# A nanobody against an ApaG domain

The target is an ApaG domain from a Verrucomicrobiae bacterium. The site spans several β-strands and an adjoining loop.

Target sequence: MPSLQTPPNLPYPFVYFITVRNHSDRPITLRGRKWIVSEENGETQVVEGTGITGLTPKLEPGEHFSYNSYHTVATNAEVTGSYLVEDDLGGLYFTPIPRFRLSVPEW

Starting nanobody: EVQLVESGGGLVQTGGSLRLSCTASGSLSSFGNMGWYRQVPGTQYELVAGIFSFGFTTYEDSVKGRFTISRDNAKNTLYLQMNSLKPEDTGMYYCAGEDRKTSDYSWGQGTQVTVSS

Folding the sequences together gives this model.
């Protein structure tokens, strides 16, 4: 991880290289995402919208889509999220991402 | 809306180099992150290299050590220096940026890179 300088009032950045892979036996389309970042200071950040990177990638079985993203936080935080997925019959499902933590440096 | 226009693609032999440019119609500082994506025929778009407004860069494993992403805010231009090119690097290359205020993405129309054996 590169060394990142933050001014005294700026949040700590966390960067992600994200790969979403279709492990099912049917085509799917990624239609949206929702991320919930719950900071220990009680603040909650919600990032949601249609599409992924402005696209609605269609993934055949075994295909993947990769993109980068980031969050900035002031404290330790817990991240949850989901993708809105459309199957080839038009059904819409939320597919949760495993919960994980962000740990900021102690100074 | 900030528009992105790619250039610098072309035909090159294996082992050769190309430098892709992506010029923005507005300030690059409007983007919280930017990246170069490629689409190899018959496959999905994949992020090749990314750069964040705070300077951090990321690369797909297959291009590490060969490709370098950089930006020049004075010229409103994002670059991808591609060295030691291989036939599997052939594809249409796009630049894209995520607006830091809205999280909307802007995409260019792409520039073709073809690496011959």
């Amino acid at each position: 991880m590169p060394s990142l300088q933050t001014p005294p009032n700026l949040p700590y950045p966390f960067v992600y290289f994200i790969t979403v892979r279709n492990h099912s036996d049917r085509p799917i389309t990624l239609r949206g995402r929702k991320w919930i970042v719950s900071e220990e200071n009680g603040e909650t950040q919600v990032v949601e919208g249609t599409g992924i990177t402005g696209l609605t990638p269609k993934l055949e079985p075994g295909e993947h889509f990769s993109y980068n993203s980031y969050h900035t936080v002031a404290t330790n935080a817990e991240v949850t999220g989901s993708y809105l997925v459309e199957d080839d019959l038009g059904g819409l499902y939320f597919t949760p991402i495993p919960r994980f933590r962000l740990s900021v440096p102690e100074w | 809306e900030v528009q992105l226009v790619e250039s610098g693609g072309g035909l090159v032999q294996t082992g050769g180099s190309l430098r892709l440019s992506c010029t923005a119609s507005g300030s690059l500082s409007s983007f919280g992150n930017m990246g170069w994506y490629r689409q190899v025929p018959g496959t999905q778009y994949e992020l090749v290299a990314g750069i964040f407004s705070f300077g951090f860069t990321t690369y797909e494993d297959s291009v590490k050590g060969r490709f370098t992403i950089s930006r020049d805010n004075a010229k409103n231009t994002l670059y991808l220096q591609m060295n030691s090119l291989k036939p599997e690097d052939t594809g249409m290359y796009y630049c894209a940026g995520e607006d830091r205020k809205t999280s909307d993405y802007s995409w260019g129309q792409g520039t073709q890179v073809t690496v011959s054996s």

Numbering runs sequentially along each chain, with no antibody scheme. All structures and changes in binding here are predictions, not measurements.

At the start, the binder's CDR2 phenylalanines F52, F54 and F56 gather around target V15, while framework residues Q44, Y45 and W107 meet the target loop from T53 to L59. Each variant is built on, and compared with, the best design so far, called the template. Changes are always in the binder.

## CDR2 and the target's strands

The first variant is F52Q/R100W. F52 rests against target V15, N68 and Y70, while R100, in CDR3, only grazes target Y70. One would expect this variant to bind more weakly than the template. It has no reliable modelled pose, so its contacts cannot be read. Glutamine may cover the nonpolar patch poorly, though the bulky tryptophan could also be responsible.

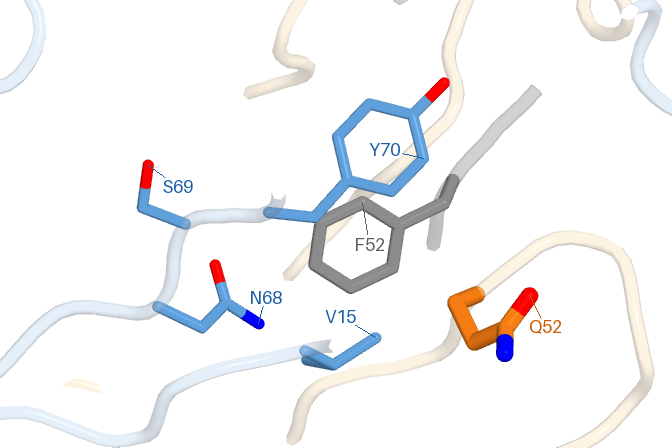
F52Q near target V15, N68, S69 and Y70, with the old side chain gray, the new one orange and target residues blue. These views use one predicted model apiece and draw its polar contacts as dashes; some don't hold up in repeat predictions, and the text doesn't count them.

F52D/Y105M changes the same phenylalanine, along with a CDR3 tyrosine that lies against target T53. Its predicted grip is looser than the template's, and again its placement is uncertain. Burying a carboxylate beside a valine is usually costly, which may matter here, as may the loss of the tyrosine ring.

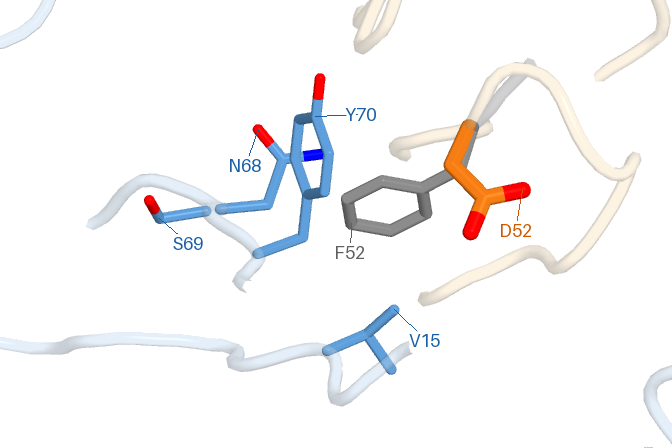
F52D, laid onto the template's pose, near target V15, N68, S69 and Y70.

## CDR3 and the strand around target S69

In T57K/S103R, the CDR2 threonine has no steady contact, and the CDR3 serine just brushes target R33. The binder bearing these changes outperforms the template in predicted binding and takes its place. R103 lies against target V47 and Y70, hydrogen bonding to S69 and the Y70 backbone. Binder T58 gains a hydrogen bond to target N68, while binder Y37 and Y45 lose contact with target Y67 and F65, respectively. Arginine's long stem and polar tip plausibly explain the gain, since K57 still makes no steady contact, but neither change is tested alone.

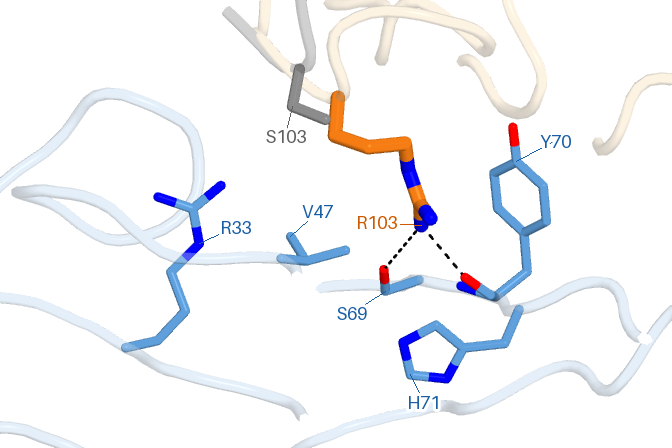
S103R among target R33, V47, S69, Y70 and H71.

G50D/R103N replaces that arginine and a CDR2 glycine that skims target N68. One would expect weaker binding than the template's. D50 packs against and hydrogen bonds to target N68, but binder F52 loses contact with that residue. N103 still touches target V47 and bonds through its backbone to R33, yet the links to S69 and Y70 are gone. Asparagine is probably too short to make them, and the new bond from D50 may not repay the cost of desolvating a charge.

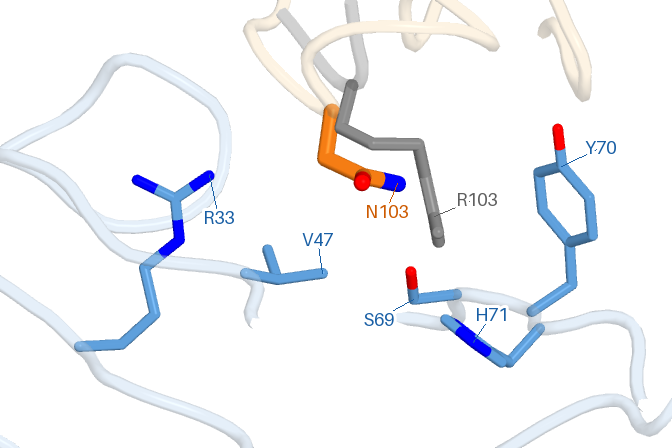
R103N among target R33, V47, S69, Y70 and H71.

E98L/Y105E alters two CDR3 residues. In the template, E98 hydrogen bonds to target S69 and touches Y70, while Y105 lies on target T53 and bonds to the N68 backbone. The predicted grip is far looser, with no dependable pose. Leucine's side chain cannot hydrogen bond, and glutamate lacks tyrosine's flat face, so either change could contribute.

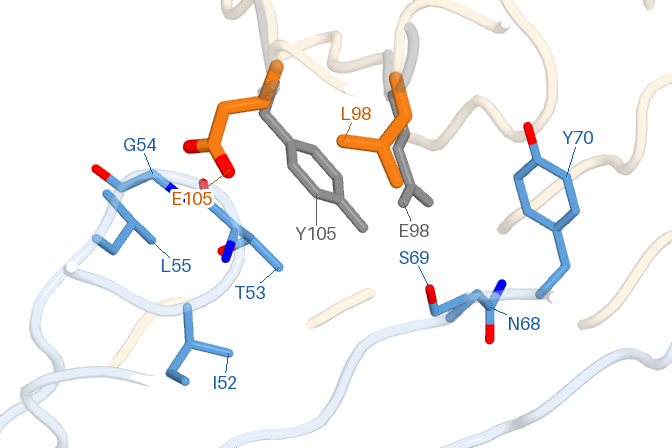
E98L/Y105E, laid onto the template's pose, near target T53, G54, L55, N68, S69 and Y70.

## Around target N68 and Y70

G50D/F52H changes the glycine beside target N68 and the ring that now spans target V15, N68, S69 and Y70. The binder bearing this pair falls far short of the template in predicted binding, and its position is unresolved. Histidine is smaller and more polar than phenylalanine, and together with aspartate it may make this patch too costly to bury.

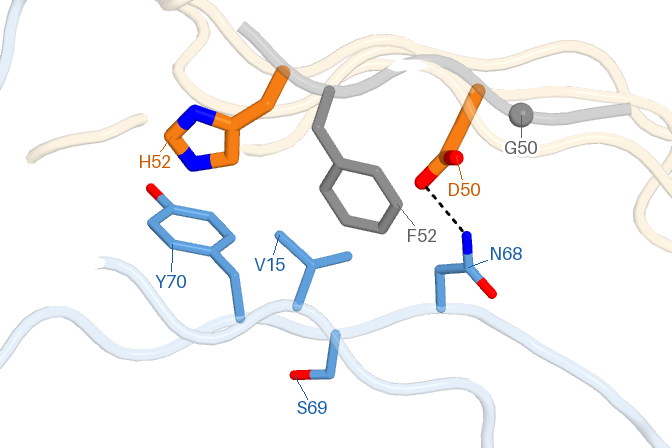
G50D/F52H near target V15, N68, S69 and Y70.

N33H/R103H replaces a CDR1 asparagine that touches target Y70 and the arginine that links target V47, S69 and Y70. One would expect much weaker binding. No trustworthy pose emerges, but histidine at 103 probably lacks arginine's reach, and a rigid ring at 33 may fit poorly.

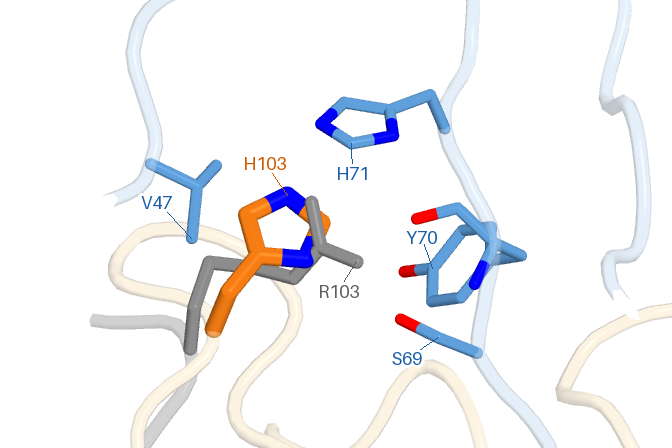
R103H near target V47, S69, Y70 and H71.

G32R/R100L changes a CDR1 glycine and a CDR3 arginine, both only fleetingly in touch with target Y70. The predicted grip is far looser than before, and the binder cannot be placed with confidence. Such faint contacts do not explain the drop. One possibility is that CDR1 needs glycine's small size or backbone freedom.

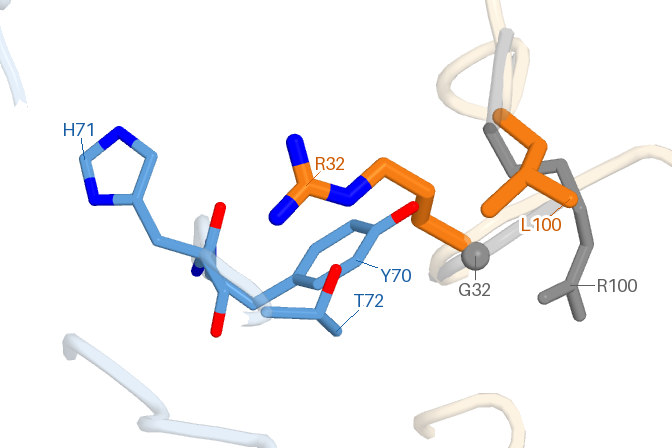
G32R/R100L, laid onto the template's pose, near target Y70, H71 and T72.

F52Y/R103M adds a hydroxyl to the ring between target V15 and Y70 and replaces the arginine bonded to target S69 and Y70. This binder is predicted to underperform the template, and its pose is uncertain. Methionine retains a long nonpolar stem but cannot reproduce arginine's hydrogen bonds, and the extra hydroxyl may lack room or a partner.

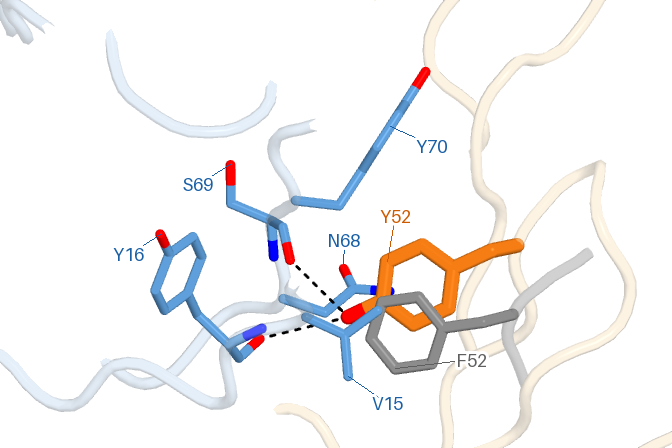
F52Y near target V15, Y16, N68, S69 and Y70.

G50N/R100K changes two residues at the margin of contact, the glycine by target N68 and the arginine by target Y70. One would expect this variant to bind more tightly, and it becomes the template. Both new side chains remain marginal, and binder Y105 loses its bond to the target N68 backbone, so the contacts do not account for the gain. Compared with the earlier changes at these positions, this pair avoids a negative charge at 50 and keeps a positive one at 100, which may be why it is tolerated.

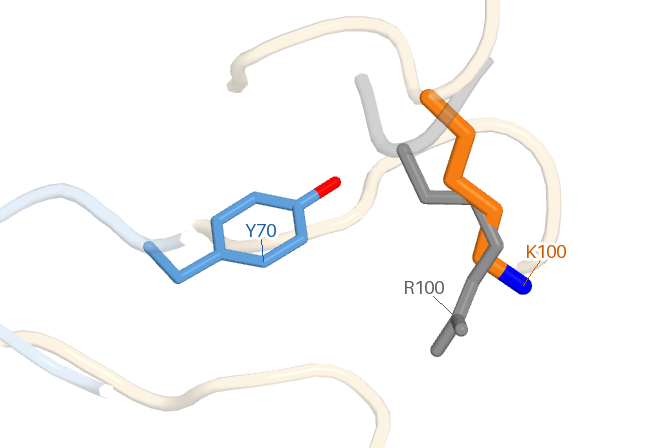
R100K beside target Y70.

G32F/E98N replaces the glycine skirting target Y70 and the glutamate bonded to target S69. The predicted grip is far looser than the new template's, with no settled pose. A large ring may distort CDR1, while the shorter, neutral asparagine may not fill glutamate's role in CDR3.

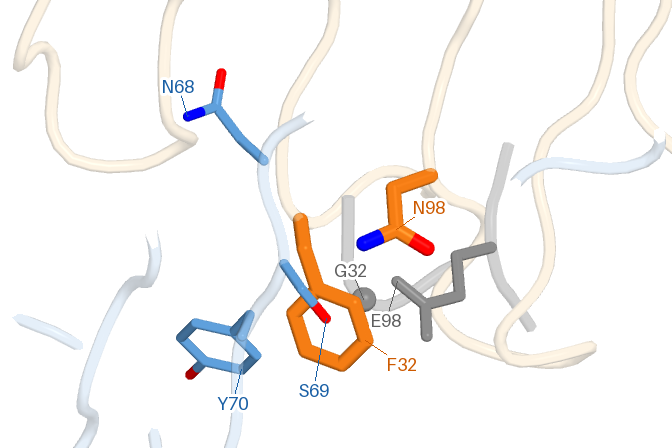
G32F/E98N near target N68, S69 and Y70.

## CDR1 and the tip of CDR2

In F54L/D104N, the phenylalanine covers target P13 and V15, and the CDR3 aspartate scarcely meets target R33. The binder bearing these changes is predicted to underperform the template by a wide margin, and its docking is unclear. Leucine is nonpolar but lacks a flat face to lay against proline. Removing a negative charge near the target's arginine could also hurt.

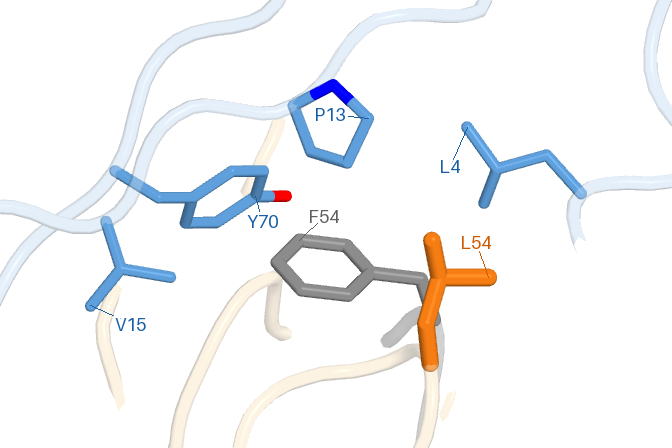
F54L near target L4, P13, V15 and Y70.

G32N/N33S changes adjacent CDR1 residues, each now only brushing target Y70. One would expect much weaker binding than the template's. N32 packs against and hydrogen bonds to target Y70, and binder T58 gains packing on target N68, but S33 has no steady contact. Elsewhere, binder F54 leaves target V15, E98 loses its bond to target S69, and R103 loses its backbone bond to target R33. The local gain seems to come at the price of unsettling the other loops.

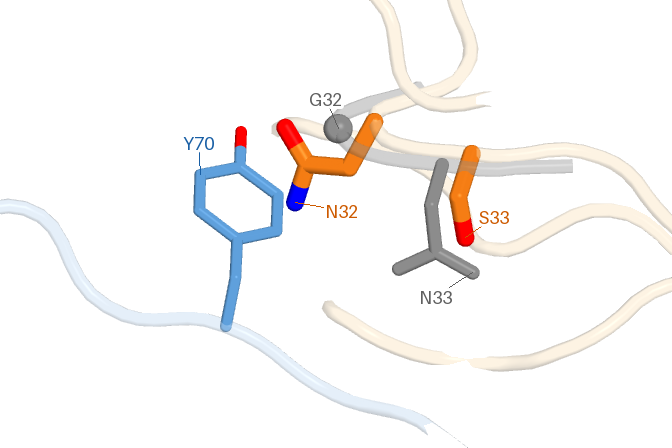
G32N/N33S beside target Y70.

F54V/F56Y changes two CDR2 rings, the first lying on target P13 and V15 and the second on V15. The predicted grip is looser than before. Y56 touches both target V15 and F17, and binder Q44, E98 and Y105 add contacts, but V54 hardly reaches target P13. The additions apparently cannot offset the lost cover at position 54.

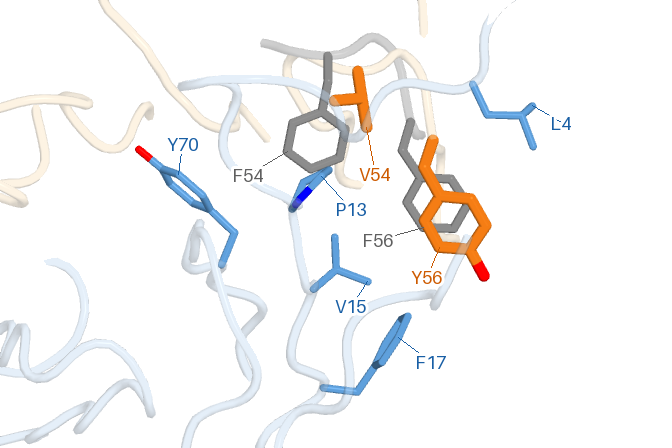
F54V/F56Y near target L4, P13, V15, F17 and Y70.

F54S/G55A replaces the ring over target P13 and V15 and the neighboring glycine, which has no steady contact. This binder trails the template by far in predicted binding. S54 makes no lasting contact, and A55 only grazes target L4. Binder N33 gains contacts with target N68 and Y70, and L47 replaces T58 against target F17. As with leucine and valine, serine probably leaves too much nonpolar surface uncovered, though alanine may also strain the turn.

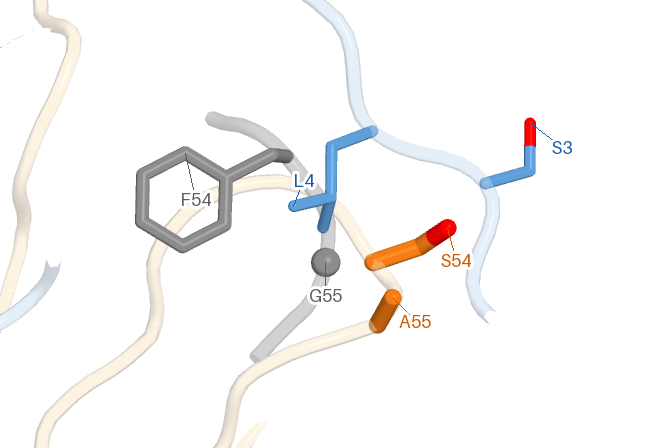
F54S/G55A near target S3 and L4, with the template laid onto the variant's pose.

L28I/N33L changes a CDR1 leucine with no steady contact and the asparagine at the edge of target Y70. One would expect this variant to bind much more tightly, and it becomes the template. L33 packs against target Y70, while I28 has no steady contact. Binder T58 gains packing on target N68 and Y105 on target G54, although E98 loses its bond to target S69. Leucine likely suits the tyrosine ring better than the more polar asparagine, histidine or serine, but an indirect effect of I28 cannot be excluded.

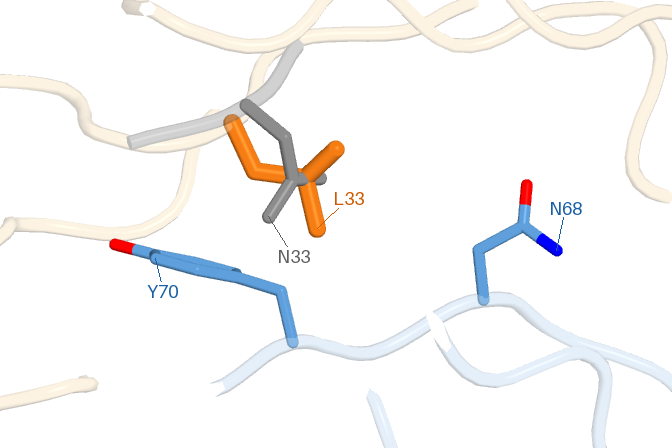
N33L near target N68 and Y70.

## The whole interface

The best design carries L28I/N33L/G50N/T57K/R100K/S103R. It has a confidently modelled interface and is predicted to bind far more tightly than the starting nanobody.

Final nanobody: EVQLVESGGGLVQTGGSLRLSCTASGSISSFGLMGWYRQVPGTQYELVANIFSFGFKTYEDSVKGRFTISRDNAKNTLYLQMNSLKPEDTGMYYCAGEDKKTRDYSWGQGTQVTVSS

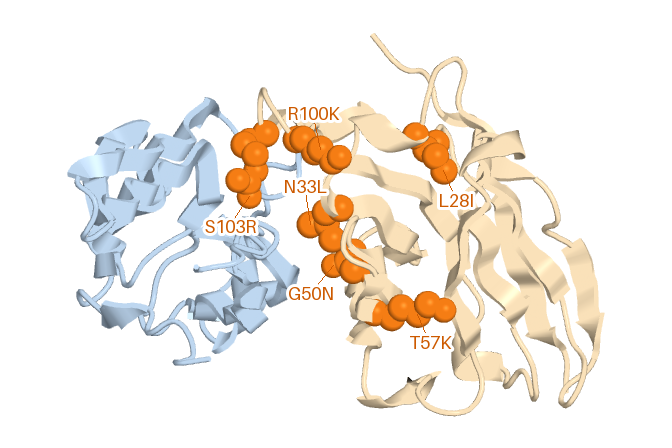
The final complex, with the target pale blue, the binder pale orange and side chains that differ from the start as orange spheres.

Because changes come in pairs, preferences at single positions are inferences. The predictions favor enclosing target Y70 with binder L33, F52, F54 and R103, and covering target P13 and V15 with CDR2's aromatic rings. Position 33 appears to suit an aliphatic side chain, positions 52 and 54 phenylalanine, and position 103 arginine, long enough to lie on target V47 while bonding to the Y70 backbone.

Target N68 is met by neutral polar residues, binder N50 and T58. Binder Y105 and W107 supply aromatic surface against target T53 to L55, supported by Y37 and Y45, and Q44 bonds to the target K58 backbone. These framework contacts are retained but never tested by a change.

The predictions also favor keeping binder G32, E98 and a positive charge at 100, despite their limited final contacts. They weigh against aspartate at 50, more polar residues at 52, smaller side chains at 54 or 103, and any new hydrogen bond gained at the expense of the surrounding packing.